# Reshaping a minibinder against a Mop domain protein

The target was a Mop domain-containing protein from a Gemmatimonadota bacterium, and the starting design was an 87-residue minibinder that lay against it with a strand and a helix. All structures and outcomes here were computed, with no experiment to confirm them.

Target sequence: MTPENLFRVDLPAGDGVKTVRVGSIALVVMTDRTGPAVVAVPPTDIFVSREPLPSSARNVFKGRVTGMAIEHRGAGVHVRADMGGVELVAAVTAEAAQDLALNPGGAVVFSFKATAVQVF

Starting design: DEDEESEDRLALMLRIVDRLDELFGDRDFFIEYDPDDGKLSVSMTVDDDLHIVSFDASKITSDDVSEYLAAIANDDEDILSKLAKRQ

Here is the predicted structure of the unmutated complex.
């Protein structure tokens, strides 16, 4: 089973909320770590919508659905989306995917909190 | 449903999941659609071997996918030969 949303980054100096570049996007991360690290965003921590919604999430990316996958025992839909050249994967229920009319090529917004970004 | 389902790949994938769950509910499987090449891929473990097959999503139905995977799971060379001729 391959981990998803995993990126090698170079964390800037400072404490607390930081911004780090991953390709063409900027991730907002809460960490005291500095220097080379791996960051990860669990797909289940990503909120999916068709338009940006007001929330406490500091990471908000607009993109296009590039693929979908369904794991039988997971009972959910893994939605892959291109966010300005960076691929992110979110996990939603099949009902949510249908309610949002998620399909390849469709516009999508992925949102997640700075605290959802894990640092290793 | 019919030939107009080209925009609703999620519905096709969910119908395939329903069919495979009926036939292989005691096994893990994974279904993925890549719109860039139009391929629908199904992965399933049979006797500790991972089988991955790909289909042209515009040319297949959920019944075609389930029949192919049932033949693989049952090691049915007759059905596999017939399905290979249809692809």
């Amino acid at each position: 089973m391959t981990p998803e949303n995993l990126f090698r980054v170079d964390l800037p100096a400072g404490d607390g909320v930081k911004t780090v570049r991953v390709g063409s996007i900027a991730l907002v991360v809460m960490t005291d770590r500095t220097g080379p690290a791996v960051v990860a965003v669990p797909p289940t921590d990503i909120f999916v919508s068709r338009e940006p919604l007001p929330s406490s999430a500091r990471n908000v990316f607009k993109g296009r659905v590039t693929g979908m996958a369904i794991e039988h025992r997971g009972a959910g839909v893994h939605v892959r989306a291109d966010m300005g050249g960076v691929e992110l994967v979110a996990a939603v229920t099949a009902e949510a995917a249908q309610d949002l009319a998620l399909n390849p090529g469709g516009a999508v917004v992925f949102s997640f909190k700075a605290t959802a970004v894990q640092v290793f | 449903d019919e030939d107009e389902e080209s925009e609703d790949r999620l519905a096709l994938m969910l119908r395939i999941v329903d069919r495979l769950d009926e036939l292989f509910g005691d096994r893990d499987f994974f279904i993925e659609y890549d719109p860039d090449d139009g391929k629908l891929s199904v992965s399933m473990t049979v006797d500790d071997d991972l089988h991955i097959v790909s289909f042209d999503a515009s040319k297949i139905t959920s019944d075609d996918v389930s029949e192919y995977l049932a033949a693989i799971a049952n090691d049915d060379e007759d059905i596999l030969s017939k399905l290979a001729k249809r692809q």

The binder's first strand and the loop leading into it paired with a stretch of the target, with backbone hydrogen bonds joining binder F29, I31 and Y33 to target H72, I70 and M68, respectively. Alongside, the binder's second helix laid L10, M13, L14 and V17 over a largely nonpolar patch around target M68 and I70. Salt bridges linked binder D28 to target R73 and binder E32 to target R80. Each variant was made from the best design so far, and every substitution was in the binder.

1. The first variant combined I31D and E32Y in the strand. I31 had paired its backbone with target I70, while E32 had touched target A69 and formed the salt bridge to R80. Set against the start, this was a weaker predicted binder, and it was dropped. The model could not place it reliably. Losing the salt bridge or putting aspartate, a poor strand former, into the pairing could each have been responsible.

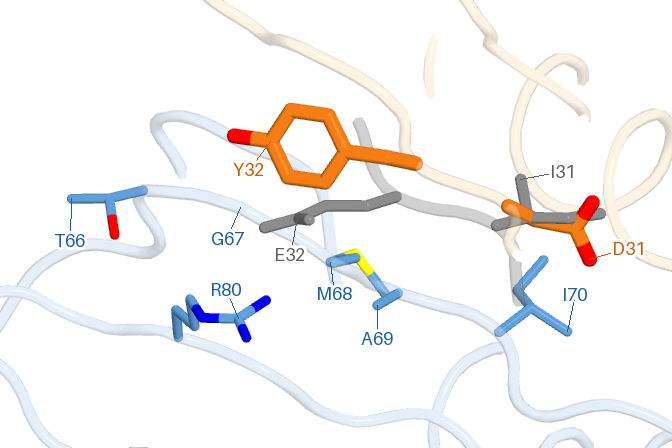
The I31D and E32Y sites with target T66 through I70 and R80, showing old side chains in gray, new ones in orange and target residues in blue. These views use one predicted model apiece and draw its polar contacts as dashes; only those that persist from model to model count as bonds in the text.

2. R15A changed a helix residue with no lasting target contact, and P35L changed a loop residue resting on target T66 and P104. The pair greatly improved predicted binding and was carried forward. L35 kept proline's contacts and added a backbone hydrogen bond with target T66. Binder D34 gained a salt bridge to target R80, and binder G25 a backbone hydrogen bond to target R73, though binder D28 stopped packing against that arginine. Proline has no backbone NH to donate, so leucine plausibly let the strand pairing run further, but P35L was never tested without R15A.

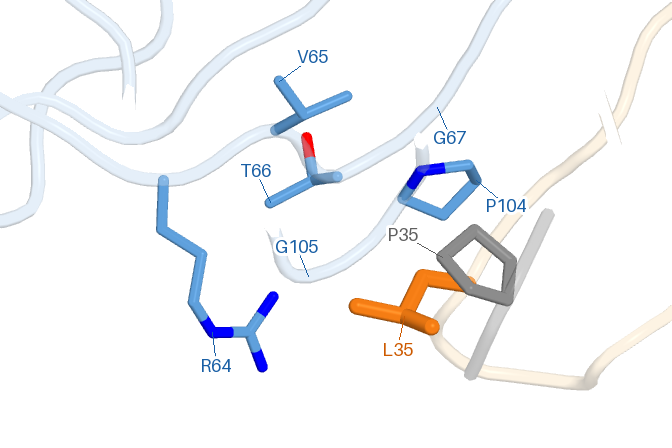
P35L with target R64 through G67, P104 and G105.

3. Next came E7R and Y33W. E7 had made no consistent contact, while Y33 had paired with the backbone of target M68 and leaned on target P104. Per the model, binding moved downward relative to the best design so far. W33 kept those contacts and added packing against target M68, but binder R9 lost target P104 and binder L10 lost target V77. The larger ring may have nudged the helix out of place.

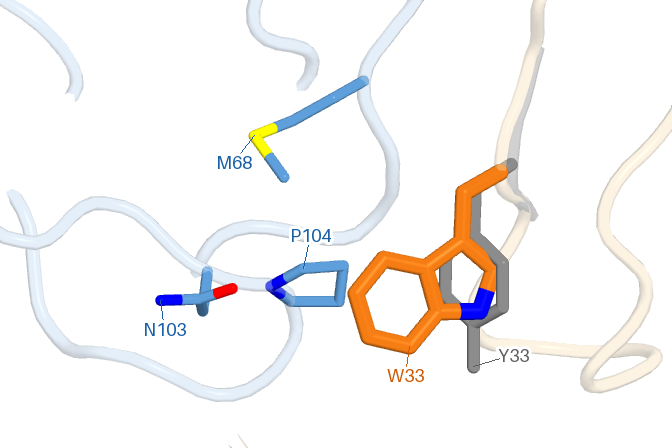
Y33W with target M68, N103 and P104.

4. S6A, at a first-helix position with no regular target contact, was paired with Y33W, again replacing the tyrosine on target P104. The modelled interaction suffered badly. A6 reached target N103, and W33 held the tyrosine's contacts. However, binder D8 and R9 lost their hydrogen bonds to target N103, and R9 came off target P104. The new contact apparently could not make up for the disturbance at this target loop.

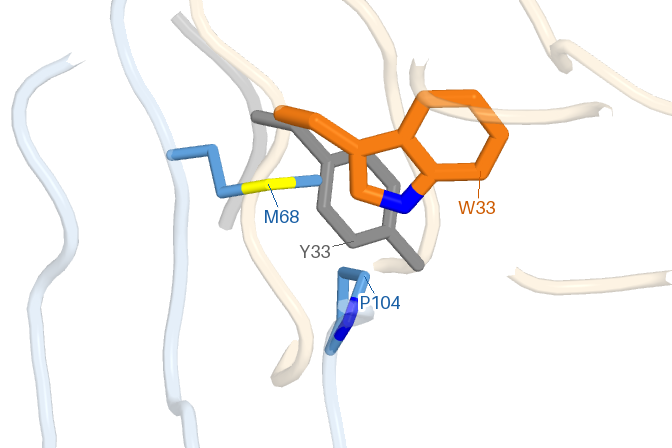
Y33W beside target M68 and P104.

5. This variant carried M13Q, R27N and E32A. M13 had sat on target M68 and I70, R27 had made a backbone hydrogen bond to target H72, and E32 had engaged target A69 and R80. The predicted consequence was greatly weakened binding, with no dependable bound arrangement. A polar amide on the nonpolar patch and a missing salt bridge were both plausible costs, though they could not be separated.

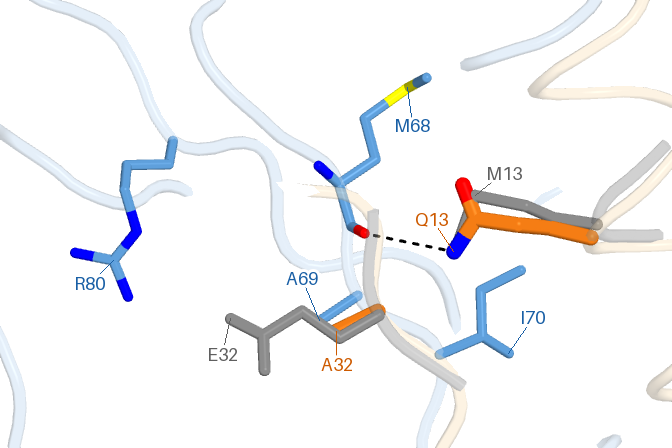
M13Q and E32A with target M68, A69, I70 and R80.

6. L10S and Y33M were tried together. L10 had nestled among target M68, V77, A97 and Q98, and Y33 had rested on target P104. Put simply, the binder was predicted to stick less tightly. S10 kept only a backbone hydrogen bond to target N103. M33 stayed paired and touched target M68 and P104, and binder L40 also reached P104, but binder D8, R9 and L14 lost contacts. Serine was probably too small and polar to fill leucine's place.

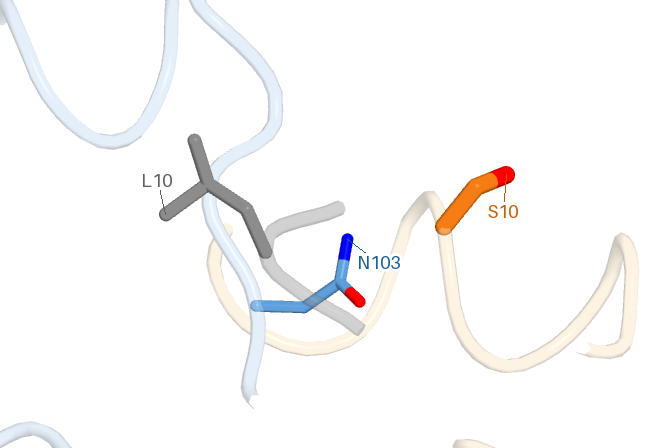
L10S near target N103, with the old binder laid onto the new pose.

7. L14Q replaced a leucine lying against target I70 and Q98, while E77R altered a fourth-helix residue with no stable contact. Set against the best design so far, the variant was a weaker binder in the prediction. Q14 only grazed target I70, A94 and Q98, and the binder's R77 found no lasting partner. Glutamine likely made a poorer neighbor than leucine for the target's isoleucine.

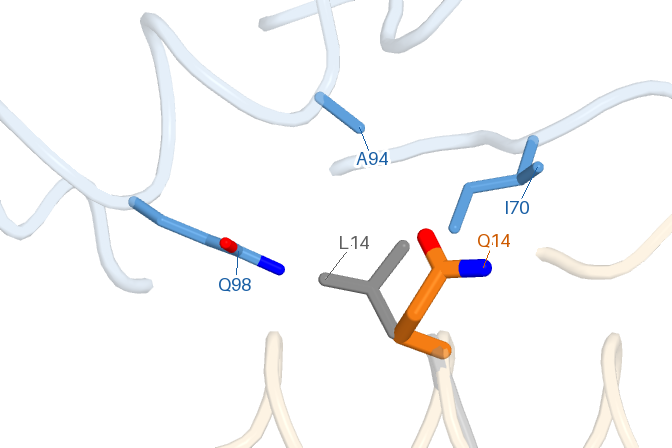
L14Q with target I70, A94 and Q98.

8. R27L and E32H changed the loop residue hydrogen-bonded to target H72 and the glutamate paired with target R80. Together they impaired predicted binding. L27 kept the backbone hydrogen bond and H32 still touched target A69, but the salt bridge was gone. That loss was the likeliest cause, since a mostly neutral histidine cannot complement arginine's charge as glutamate does.

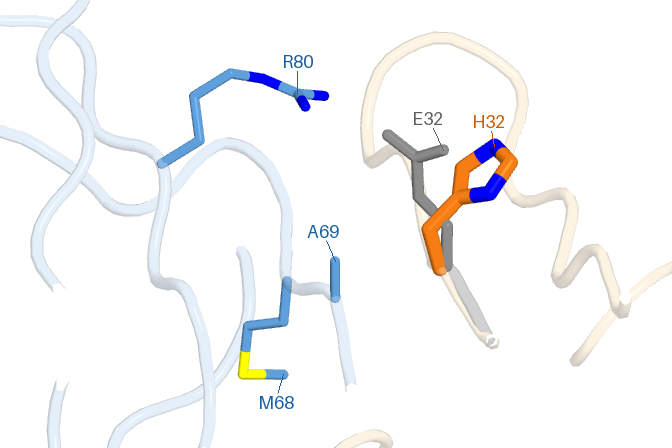
E32H with target M68, A69 and R80.

9. E7N was combined with I31D. E7 had no persistent partner, and I31 had bonded to target I70 through its backbone. Per the model, binding moved sharply downward, and no trustworthy placement emerged. This time E32 was intact, which cast more suspicion on aspartate at 31. Even where the contact is through the backbone, the side chain may matter for holding the strand in shape.

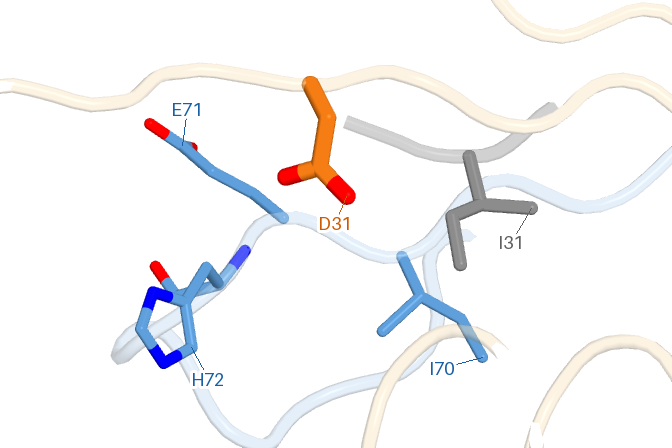
I31D with target I70, E71 and H72, the variant laid onto the earlier design's pose.

10. L14V shortened the side chain on target I70 and Q98, and E32M replaced the acid facing target R80. The computed interaction suffered. V14 merely brushed leucine's former partners, while M32 kept its contact with target A69 but had no salt bridge. Both are nonpolar, which suggested that greasiness alone supplied neither the reach useful at 14 nor the charge useful at 32.

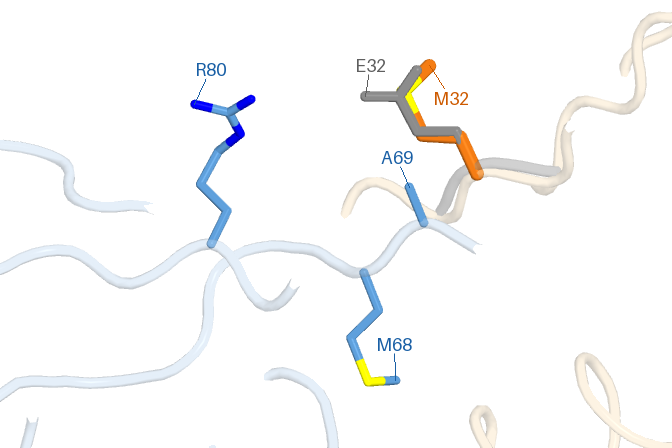
E32M with target M68, A69 and R80.

11. E7R, M13G and F29I came together. E7 had lacked a regular contact, M13 had covered target M68 and I70, and F29 had both packed against target H72 and paired with its backbone. The consequence was much weaker predicted binding. I29 preserved those contacts, R7 made a backbone hydrogen bond to target N103, and binder V17 reached target H72. But G13 scarcely met target I70, binder L10 lost target V77, and binder D8 lost target N103. Glycine probably left a gap and may have loosened the helix.

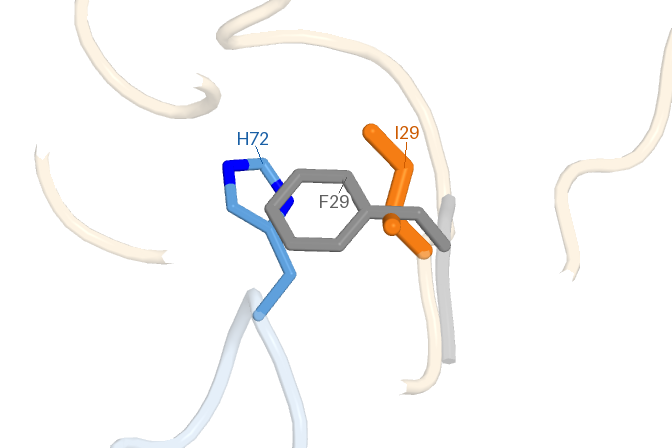
F29I beside target H72.

12. M13F put a ring where methionine had met target M68 and I70, and G25A changed a loop residue with a backbone hydrogen bond to target R73. Put simply, the binder was expected to stick far less tightly. The model settled on no convincing complex, so there were no contacts to explain why. Phenylalanine may have been too bulky and rigid, or the loop may have needed glycine's flexibility.

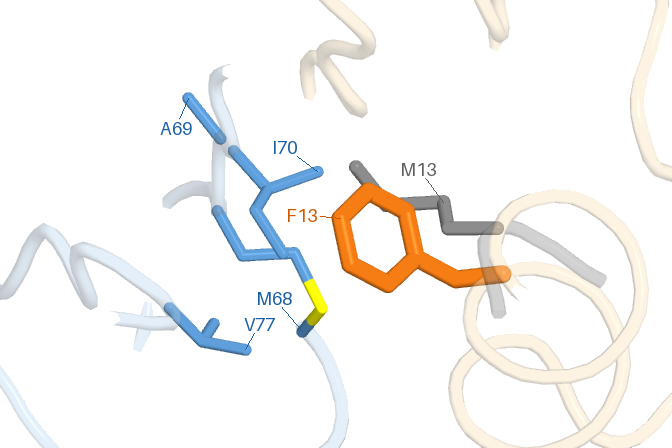
M13F with target M68, A69, I70 and V77.

13. M13K and Y33Q replaced the methionine on target M68 and I70 and the tyrosine on target P104. Compared with the best design so far, this was a far weaker predicted binder, and its position on the target was uncertain. Charged and polar groups were likely a poor match for those nonpolar surfaces.

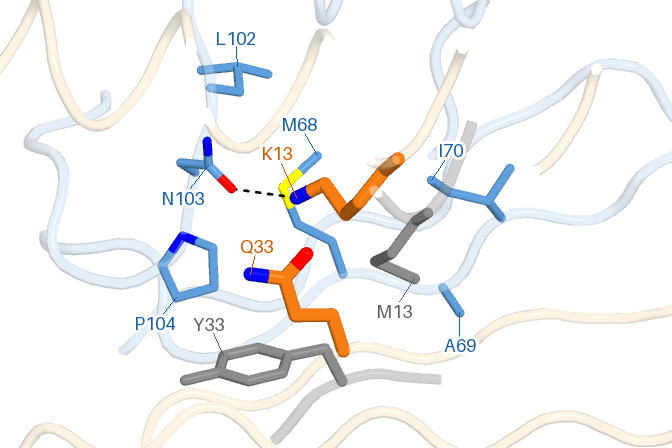
M13K and Y33Q with target M68 through I70 and L102 through P104.

14. E7R, R27E and D47K each reversed a charge. Of the old residues, only R27 had made a steady contact, its backbone hydrogen bond to target H72. Per the model, binding moved upward, and all three substitutions were carried forward. E27 kept that bond, while R7 and K47 made no lasting contact, so the contacts did not explain the gain. One possibility was that a more acidic loop suited the nearby target R73.

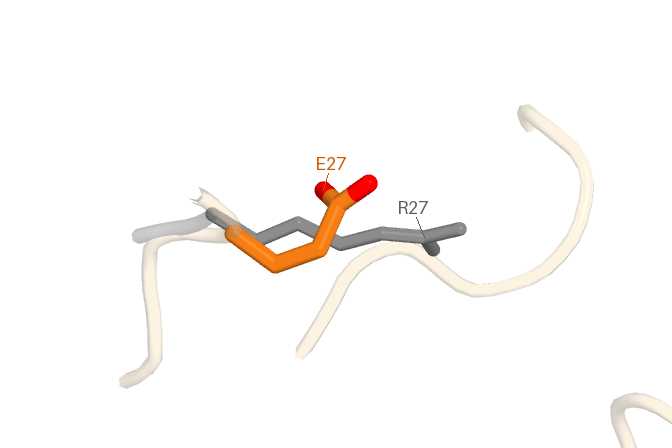
The R27E site, with no target residue close enough to be drawn.

15. D26G removed a loop side chain, and R86L changed a residue near the binder's end. D26 had held target R73 by a salt bridge and a backbone hydrogen bond, whereas R86 had no regular contact. The predicted interaction benefited, and both substitutions were kept. G26 only skimmed target R73, and L86 gained no stable partner, leaving the improvement unexplained by contacts. Glycine may have let the loop relax.

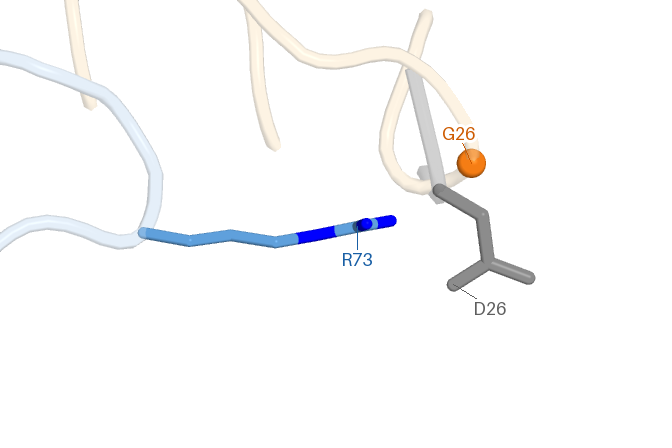
D26G beside target R73.

16. On this updated design, E5F was paired with Y33W. E5 had no consistent target contact, and Y33 still lay on target P104 while pairing with target M68. The computed consequence was severely weakened binding. F5 found no steady partner, while W33 kept the tyrosine's contacts and added target G67. The contacts offered no clear cause, although tryptophan at 33 had accompanied earlier losses too.

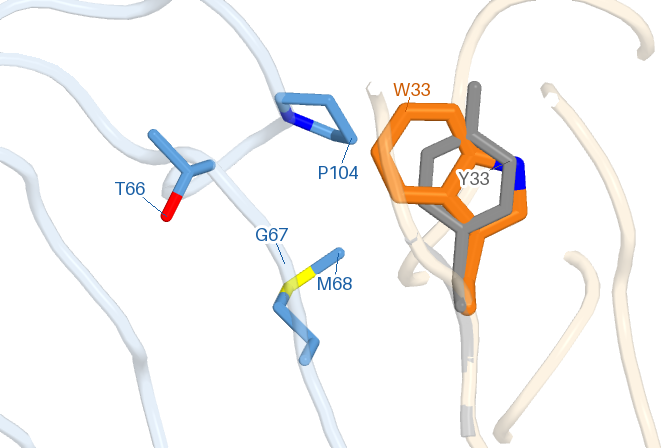
Y33W with target T66, G67, M68 and P104.

17. S6A and A11Q changed helix residues without lasting contacts, and Y33W again replaced the ring on target P104. Put simply, the model had this binder sticking much less tightly. A6 touched target N103, Q11 brushed target Q98, and W33 retained the tyrosine's contacts. Binder R9, however, lost target N103 and P104, and binder L10 lost target M68. Tryptophan may again have crowded the start of the helix, though it was never tested alone.

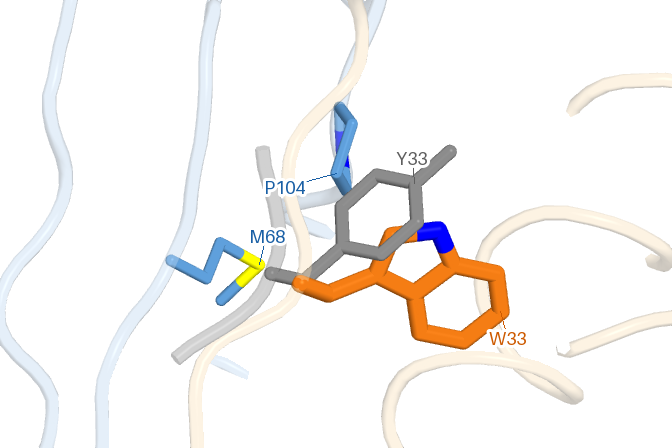
Y33W next to target M68 and P104.

The best design overall was variant 15, which carried E7R, R15A, D26G, R27E, P35L, D47K and R86L. It was predicted to bind far better than the start, and its interface was modelled with confidence.

Final design: DEDEESRDRLALMLAIVDRLDELFGGEDFFIEYDLDDGKLSVSMTVKDDLHIVSFDASKITSDDVSEYLAAIANDDEDILSKLAKLQ

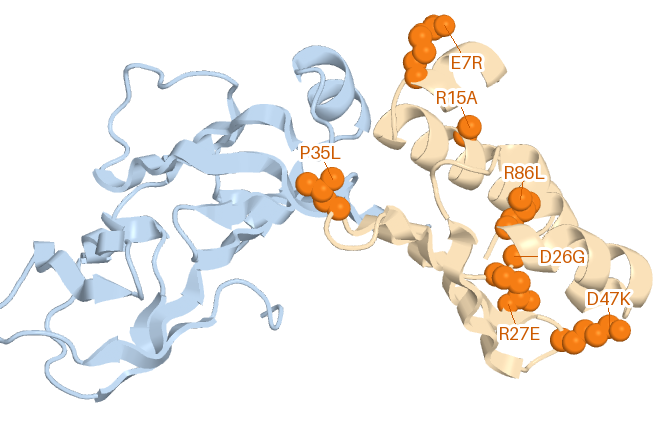
The whole final complex, with the target in pale blue, the binder in pale orange and side chains that differ from the start as orange spheres.

For this target, the predictions favored a binder that paired its backbone with target H72, I70, M68 and T66, here through positions 29, 31, 33 and 35. Along that stretch they favored a strand-friendly isoleucine at 31, tyrosine at 33 against target P104, and leucine, with its free backbone NH, in place of proline at 35. Acidic residues at 32 and 34 met target R80, and another at 28 met target R73. On the helix, the preferred side chains were nonpolar and long enough to cover the patch around target M68 and I70: leucine at 10 and 14 and flexible methionine at 13, supported by V17.

Because substitutions always came in groups, the things to avoid remain inferences. The predictions went against designs with aspartate at 31, without the acid at 32, with smaller or polar residues at 10 or 14, or with glutamine, glycine, phenylalanine or lysine at 13. They also went against every variant that replaced Y33, including those in which tryptophan kept all of the tyrosine's contacts.